User: The target is a phosphatidylserine decarboxylase from Actinomycetes. How does this 67-residue minibinder sit on it?

Target: MVAPADGIVSLVDDAVPPAESGLGERPRPRVSTFLSIFDVHVQRVPISGRVVSVTHTPGRFVSADLPEASSANERTTMVVRPEGDDDPDPTPRESDIAVVQIAGLLARRIVCTAKVGDHLTIGDTYGLIRFGSRVDVYLPPGTPQRVSVGQRTVGAETPLATLRVRNPTRTGDGG

Starting design: MSRFERELDRIYQRALRQDDRAYNYYKDRDPKRYLREYQRIARTFIRQLRRLERKYPDEFYRFIYEQ

Predicted complex (target, then binder):
């Protein structure tokens, strides 16, 4: 999976995903990318999959580099079911990921063009946050991250994480 | 209102008007086009902010990092 935006990795940790994601209260691997006012503030699909939910949460506009921004600020949470799971049940599950667009000090508009049921293709532009922001990605449990705090990212290009291959879904690896 | 504040407001309001026009016209009609138009508007806004930062470095720093 790839970085959702151009920016700087500000956090690589474990954190409870937003309640609106429905992903539960256990901490998950999280990668936060800070988009300064000097970055172009579009978001790219980090992994191909189906949109399970999109929830807009009103909030404040404190600086996006502050720890409390993830819970206090206006945000849009998108839950994506990675390709390979065709179960139509809308209930979020541990294999799902959350991508959270978080408003910053100047961000007065969050746009997410994804709708529930859409199939998203990795690297496609799906949204924007007007003029400075943060994007948090919450990964499935046990997912190794491939980025470090302070690392510059290029949206749709920089490897963010490798999805855990617990067991191939098929015994024939050619499939 | 300081010169910095007036110039910043002018740059910001211009970007907002350009974005509002593109949003209102394209967002439902052609969302991918809207995202492309936003990127063009954002690049201009960033260029103008860089100029403002060079002209008023201390006031710009306080605006971005202090409340």
């Amino acid at each position: 999976m790839v970085a959702p935006a151009d920016g700087i990795v500000s956090l690589v940790d474990d954190a409870v995903p937003p309640a609106e994601s429905g992903l539960g209260e256990r901490p998950r691997p999280r990668v936060s990318t800070f988009l300064s006012i000097f970055d172009v503030h579009v978001q790219r699909v980090p992994i191909s999959g189906r949109v399970v939910s999109v929830t807009h949460t009103p909030g404040r506009f404190v600086s996006a580099d502050l720890p409390e921004a993830s819970s206090a600020n206006e945000r849009t949470t998108m839950v994506v079911r990675p390709e390979g799971d065709d179960d139509p049940d809308p209930t979020p599950r541990e294999s799902d990921i959350a991508v959270v667009q978080i408003a910053g000090l100047l961000a007065r508009r969050i746009v997410c063009t994804a709708k529930v049921g859409d199939h998203l293709t990795i690297g496609d532009t799906y949204g924007l946050i007007r003029f400075g922001s943060r994007v948090d990605v919450y990964l499935p449990p046990g997912t190794p991250q491939r980025v470090s705090v302070g690392q510059r990212t290029v949206g749709a290009e920089t490897p963010l994480a490798t999805l855990r291959v617990r067991n191939p879904t098929r015994t024939g690896d050619g499939g | 209102m300081s010169r910095f504040e007036r110039e910043l407001d002018r740059i910001y309001q211009r970007a907002l008007r350009q974005d509002d026009r593109a949003y209102n016209y394209y967002k439902d009609r052609d969302p991918k086009r809207y995202l492309r138009e936003y990127q063009r508007i954002a690049r201009t806004f960033i260029r103008q902010l860089r100029r403002l930062e060079r002209k008023y470095p201390d006031e710009f720093y306080r605006f971005i990092y202090e409340q």

Advisor: The helical binder has no reliable placement on the target. Every structure and effect here comes from computer prediction rather than measurement. Each design is compared with the parent, meaning the best design so far.

User: Does Tyr23→Leu/Ile46→Met/Arg50→Trp give the target a stronger partner?

Advisor: No, a weaker one is predicted. Helix 1 loses an aromatic ring, while helix 2 trades a branched side chain for a flexible one and a positive charge for a bulky ring. Neither design is placed reliably, so contacts cannot explain the decline.

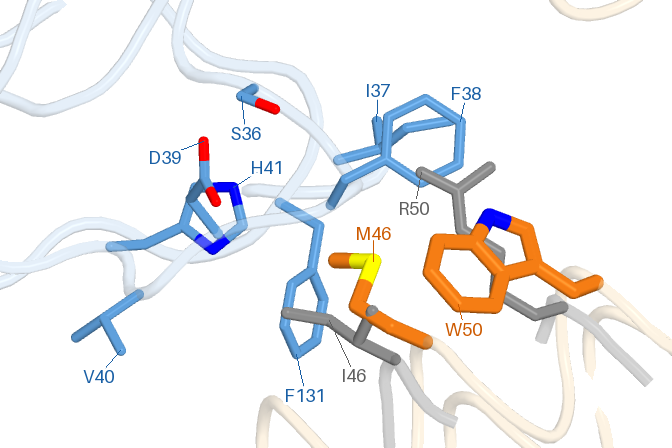
Ile46→Met/Arg50→Trp near target Phe38, Val40 and His41, with old side chains gray, new ones orange and target residues blue. These views use one predicted model apiece and draw its polar contacts as dashes; some don't hold up in repeat predictions, and the text doesn't count them.

User: Is binding worse or better with Tyr12→Phe/Arg43→Glu/Phe45→Leu?

Advisor: Neither; predicted binding is about the same. Removing a hydroxyl from helix 1, with a charge reversal and a smaller hydrophobe on helix 2, leaves the placement uncertain. The parent stays.

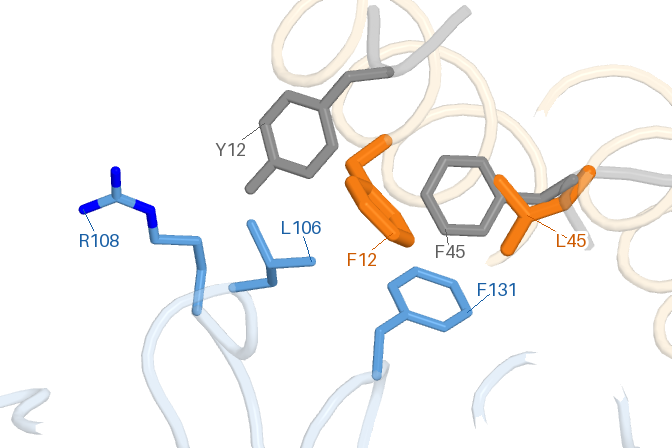
Tyr12→Phe/Phe45→Leu with target Leu106, Arg108 and Phe131.

User: Is Leu16→Lys/Asp20→Leu/Tyr38→Leu a gain-of-affinity change?

Advisor: No, it reduces predicted affinity. Helix 1 becomes more positive and helix 2 loses a ring, but there is no dependable interface to show which matters.

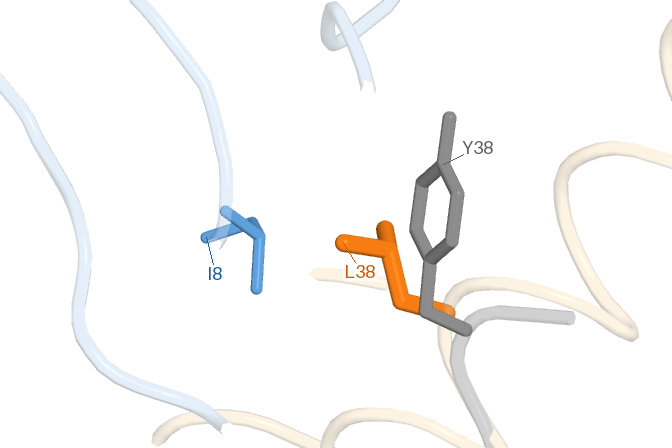
Tyr38→Leu near target Ile8, with the old binder laid onto the new pose.

User: What is the effect of Leu35→Ala on binding?

Advisor: Negative, as modelled. Alanine removes most of a hydrophobic side chain from helix 2. That may cost useful packing surface, though neither design settles into a clear position.

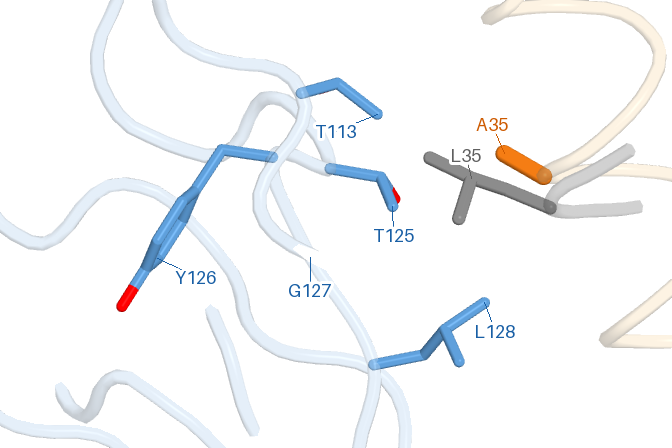
Leu35→Ala with target Thr113, Thr125, Tyr126 and Leu128.

User: Might the Tyr23→Gln design bind more poorly?

Advisor: Yes, poorer binding is expected. Glutamine can still hydrogen bond from helix 1 but lacks tyrosine's broad ring. Leucine here also belonged to a weaker design, so the ring may matter, although no trustworthy contacts confirm this.

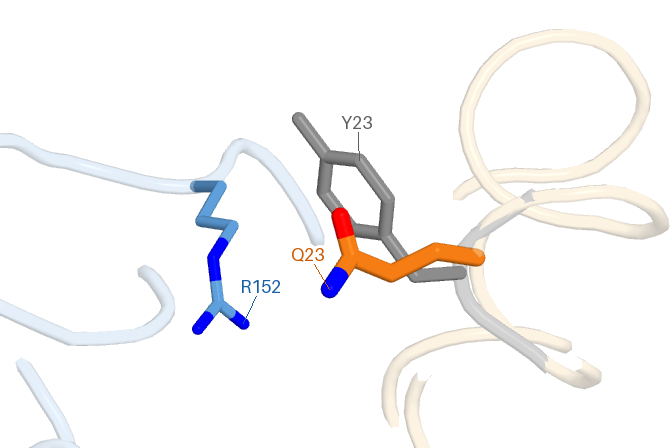
Tyr23→Gln near target Arg152, with the old binder laid onto the new pose.

User: Determine whether binding rises after Lys32→Gln/Tyr38→Phe/Gln67→Leu.

Advisor: Yes, predicted binding rises, and the binder now takes a definite position. On helix 2, Gln32 hydrogen bonds to the backbone of target Thr125, and binder Phe38 nestles against target His41, Val42, Leu128, Arg130 and Phe131. The binder's terminal Leu67 meets target Leu106.

That largely nonpolar site around binder Phe38 may suit a ring without a hydroxyl, which is costly to bury, but no replacement can take the credit alone. This design becomes the parent.

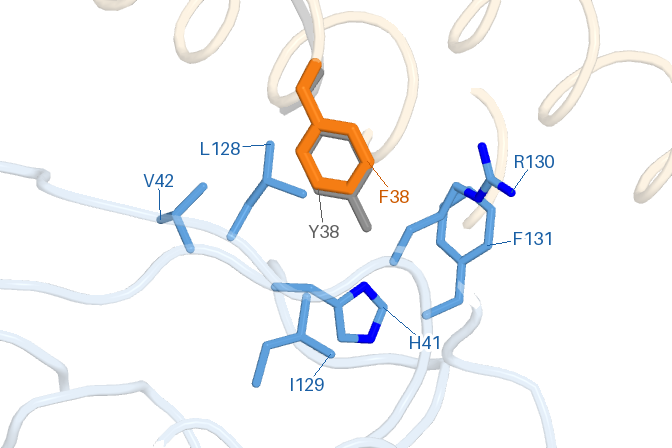
Tyr38→Phe among target His41, Val42, Leu128, Arg130 and Phe131.

User: Does Ala42→Asp make a stronger partner than this parent?

Advisor: Yes, a far stronger one is predicted. Ala42, on helix 2, has no consistent contact, whereas aspartate rests against target His41 and hydrogen bonds to both its backbone and its side chain. A short carboxylate plausibly fixes the helix against this target loop.

Binder Ile46 also shifts from target Val40 to His41, and binder Gln32 loses its bond to target Thr125. Asp42 is carried forward.

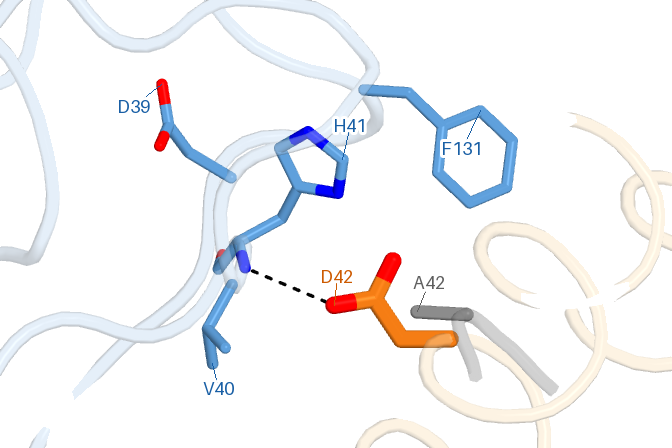
Ala42→Asp with target Asp39, Val40, His41 and Phe131.

User: Is binding worse or better with Ala15→Ser?

Advisor: Far worse, in the prediction. Ala15 on helix 1 lies against target Phe131, while serine only grazes it. The two are similar in size, so the likely problem is a polar hydroxyl where the ring favors a plain methyl group.

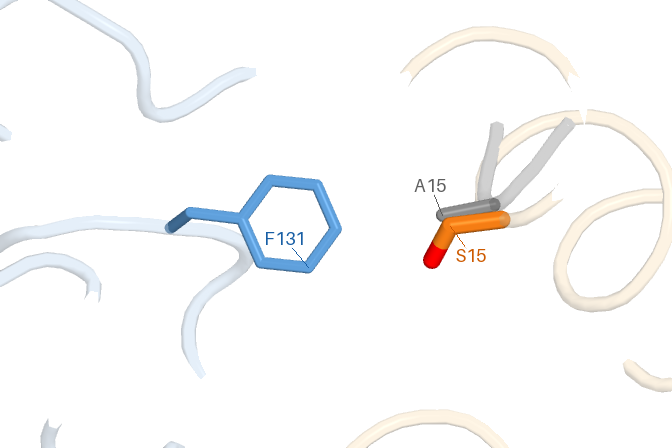
Ala15→Ser beside target Phe131.

User: Is Arg50→Tyr a gain-of-affinity replacement?

Advisor: No, computed affinity is essentially unchanged. Either side chain reaches from helix 2 to the target's Phe38, suggesting that this contact needs some surface but no particular charge. The parent keeps Arg50.

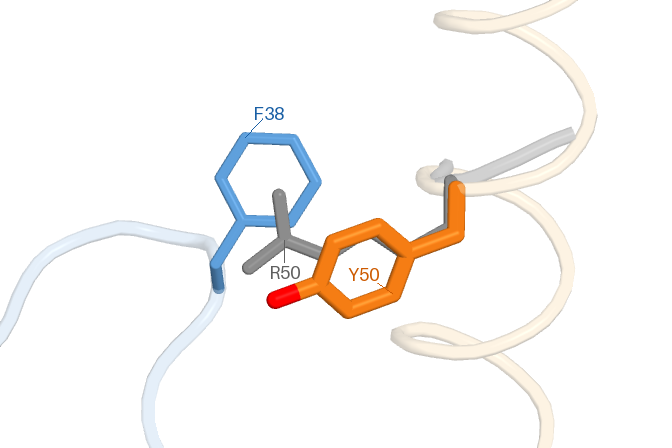
Arg50→Tyr beside target Phe38.

User: In brief, what does Phe38→Ala/Asp42→Gly/Glu59→Ala do to binding?

Advisor: The predicted effect is strongly negative, and the binder no longer has a clear position. It loses both the ring lodged by target Leu128 and Phe131 and the carboxylate bonded to target His41. Glycine may also loosen helix 2. Glu59 on helix 3 has no regular contact in the parent, so the other two replacements are the likelier causes.

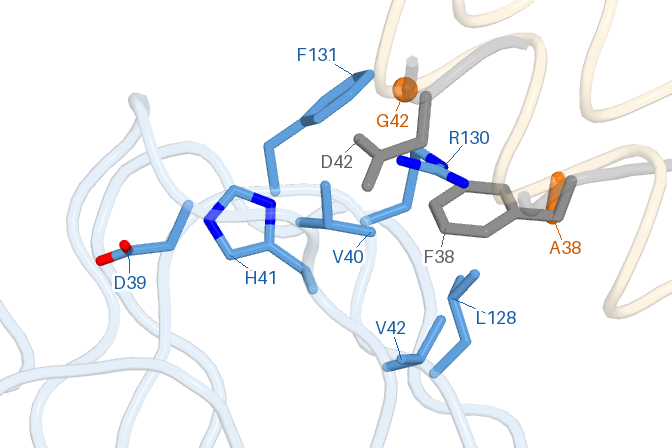
Phe38→Ala/Asp42→Gly with target His41, Val42, Leu128 and Phe131.

User: Might Gln32→Lys/Gln39→Glu/Tyr65→Val bind more poorly?

Advisor: No, it is expected to bind better. Restoring Lys32 gives up the hydrogen bond that the parent's Gln32 makes to target Thr113. On helix 2, Glu39 keeps glutamine's contact with target Val42 and adds Val40. Position 65, on helix 3, has no lasting contact either way.

Binder Arg43 and Ile46 also settle onto target Val40, with Ile46 leaving target His41. Closer packing around Val40 may explain the gain, though the replacements cannot be separated. All three enter the parent.

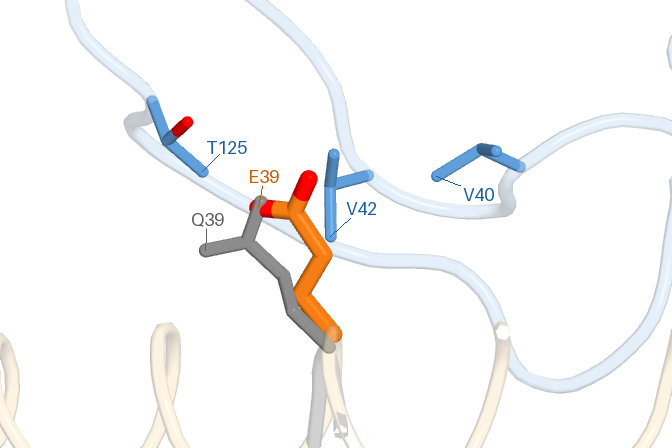
Gln39→Glu with target Val40, Val42 and Thr125.

User: Determine whether binding rises after Ile46→Tyr.

Advisor: No, predicted binding falls sharply. From helix 2, isoleucine touches target Phe38 and Val40, but tyrosine keeps only Phe38. Binder Glu39 and Arg43 lose Val40 too, suggesting that the large ring disturbs the fit of this whole stretch.

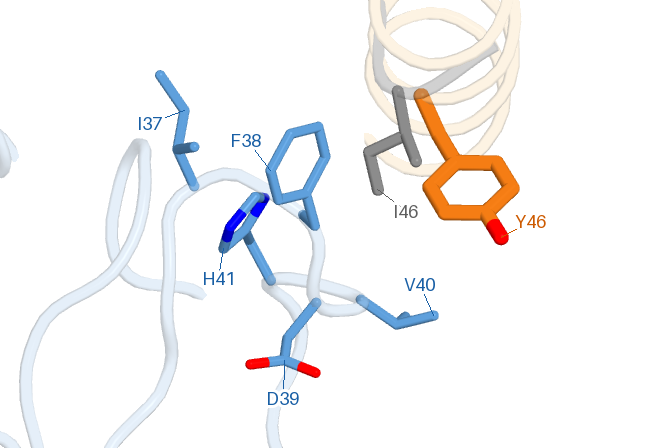
Ile46→Tyr against the target loop from Ile37 to His41.

User: Does Tyr12→Ile/Ile46→Leu/Leu49→Gln give the target a stronger partner?

Advisor: No, a much weaker one is predicted. Binder position 12 moves from target Phe131 to Ile37. Leu46 retains target Phe38 and Val40 and adds Asp39. Gln49 still touches target Phe38 but trades leucine's packing against Ile37 for a hydrogen bond to its backbone.

Elsewhere, binder Leu16, Phe45 and Phe63 gain contacts with target Phe131, His41 and Phe38, respectively, while binder Glu39 and Arg43 lose target Val40 and binder Arg50 loses target Phe38. The new contacts may not repay the disturbed packing and a polar amide on a greasy loop, but no single cause is isolated.

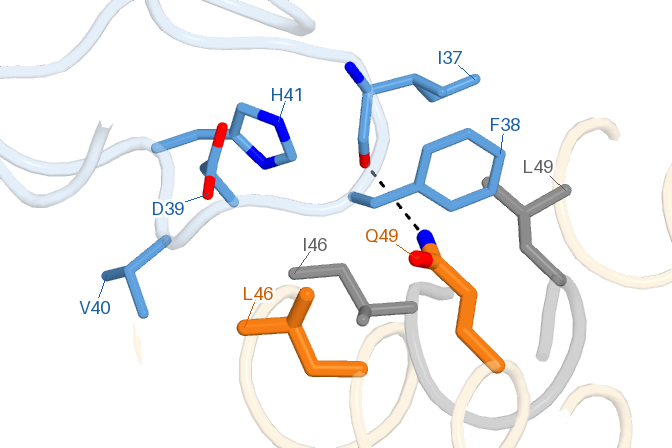
Ile46→Leu/Leu49→Gln with target Ile37, Phe38, Asp39 and Val40.

User: Is binding worse or better with Phe45→Tyr/Glu53→Leu/Phe60→Gln?

Advisor: Worse, as computed. On helix 2, position 45 still meets target Phe131 and position 53 still meets target Phe38. On helix 3, Phe60 covers target Ile37 and Phe38, whereas glutamine holds neither. Losing that hydrophobic cover is a plausible cause, although the other replacements may contribute.

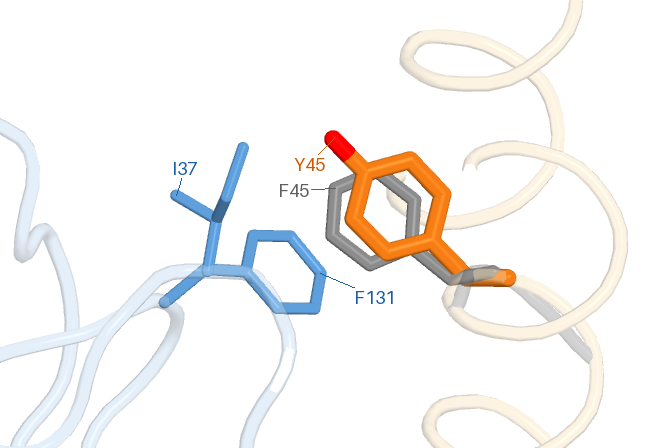
Phe45→Tyr with target Ile37 and Phe131.

User: Is Leu16→Asp/Phe38→Val/Ile46→Val a gain-of-affinity change?

Advisor: No, it greatly reduces predicted affinity, and the placement becomes uncertain. In the parent, Leu16 leans on target Arg130, binder Phe38 fills the site beside it, and Ile46 spans target Phe38 and Val40. Making the first charged and shrinking the others probably removes too much nonpolar packing.

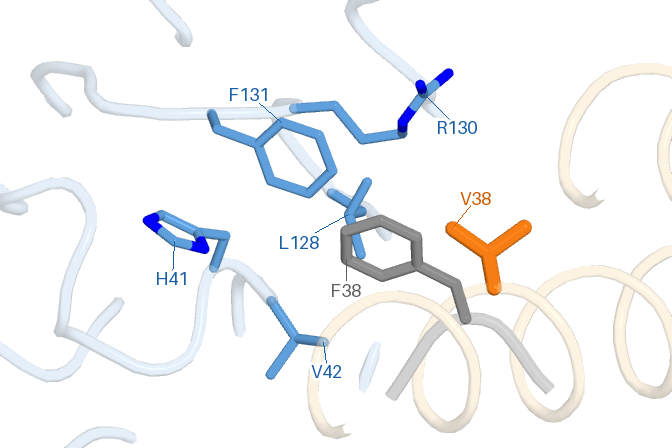
Phe38→Val among target His41, Val42, Leu128, Arg130 and Phe131.

User: Which design is best overall?

Advisor: The one carrying Tyr38→Phe/Gln39→Glu/Ala42→Asp/Tyr65→Val/Gln67→Leu, with position 32 back at lysine. Its interface is confidently modelled, and its predicted binding is far better than the starting design's.

Final design: MSRFERELDRIYQRALRQDDRAYNYYKDRDPKRYLREFERIDRTFIRQLRRLERKYPDEFYRFIVEL

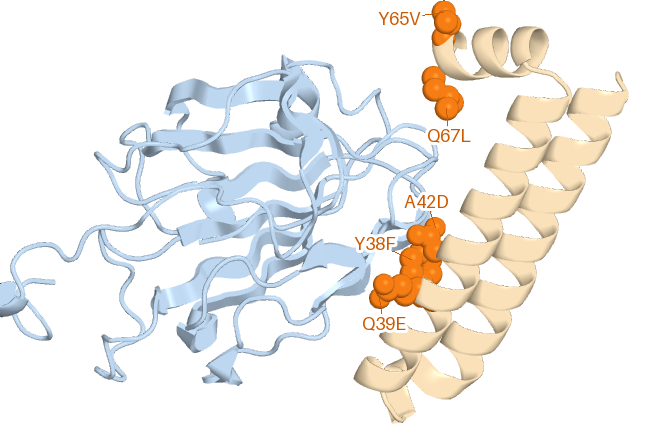
The final complex, with the target pale blue, the binder pale orange and side chains that differ from the start as orange spheres.

User: What does this target want from a binder?

Advisor: At the center, the predictions favor phenylalanine at binder position 38, against target His41, Val42, Leu128, Arg130 and Phe131, and aspartate at 42, hydrogen bonded to target His41. Only the aspartate's gain is shown in isolation.

Around them, they favor nonpolar side chains of the right size: small Ala15 against target Phe131, branched Ile46 across target Phe38 and Val40, and Leu35 along target Thr125 to Leu128. Binder Tyr23 lays its ring on target Arg109 and Val111. Binder Leu49 and Phe60 cover target Ile37 and Phe38, though their support comes from combined replacements. Binder Asp19 and Asp20 form modelled salt bridges with target Arg109 and Arg130, suggesting a place for acids, but neither is tested alone.

The predictions disfavor serine at binder position 15, glutamine at 23, alanine at 35 and a bulky ring at 46. Less directly, they argue against shrinking position 38 or making 49 and 60 polar. Position 50 is more forgiving, accepting arginine or tyrosine.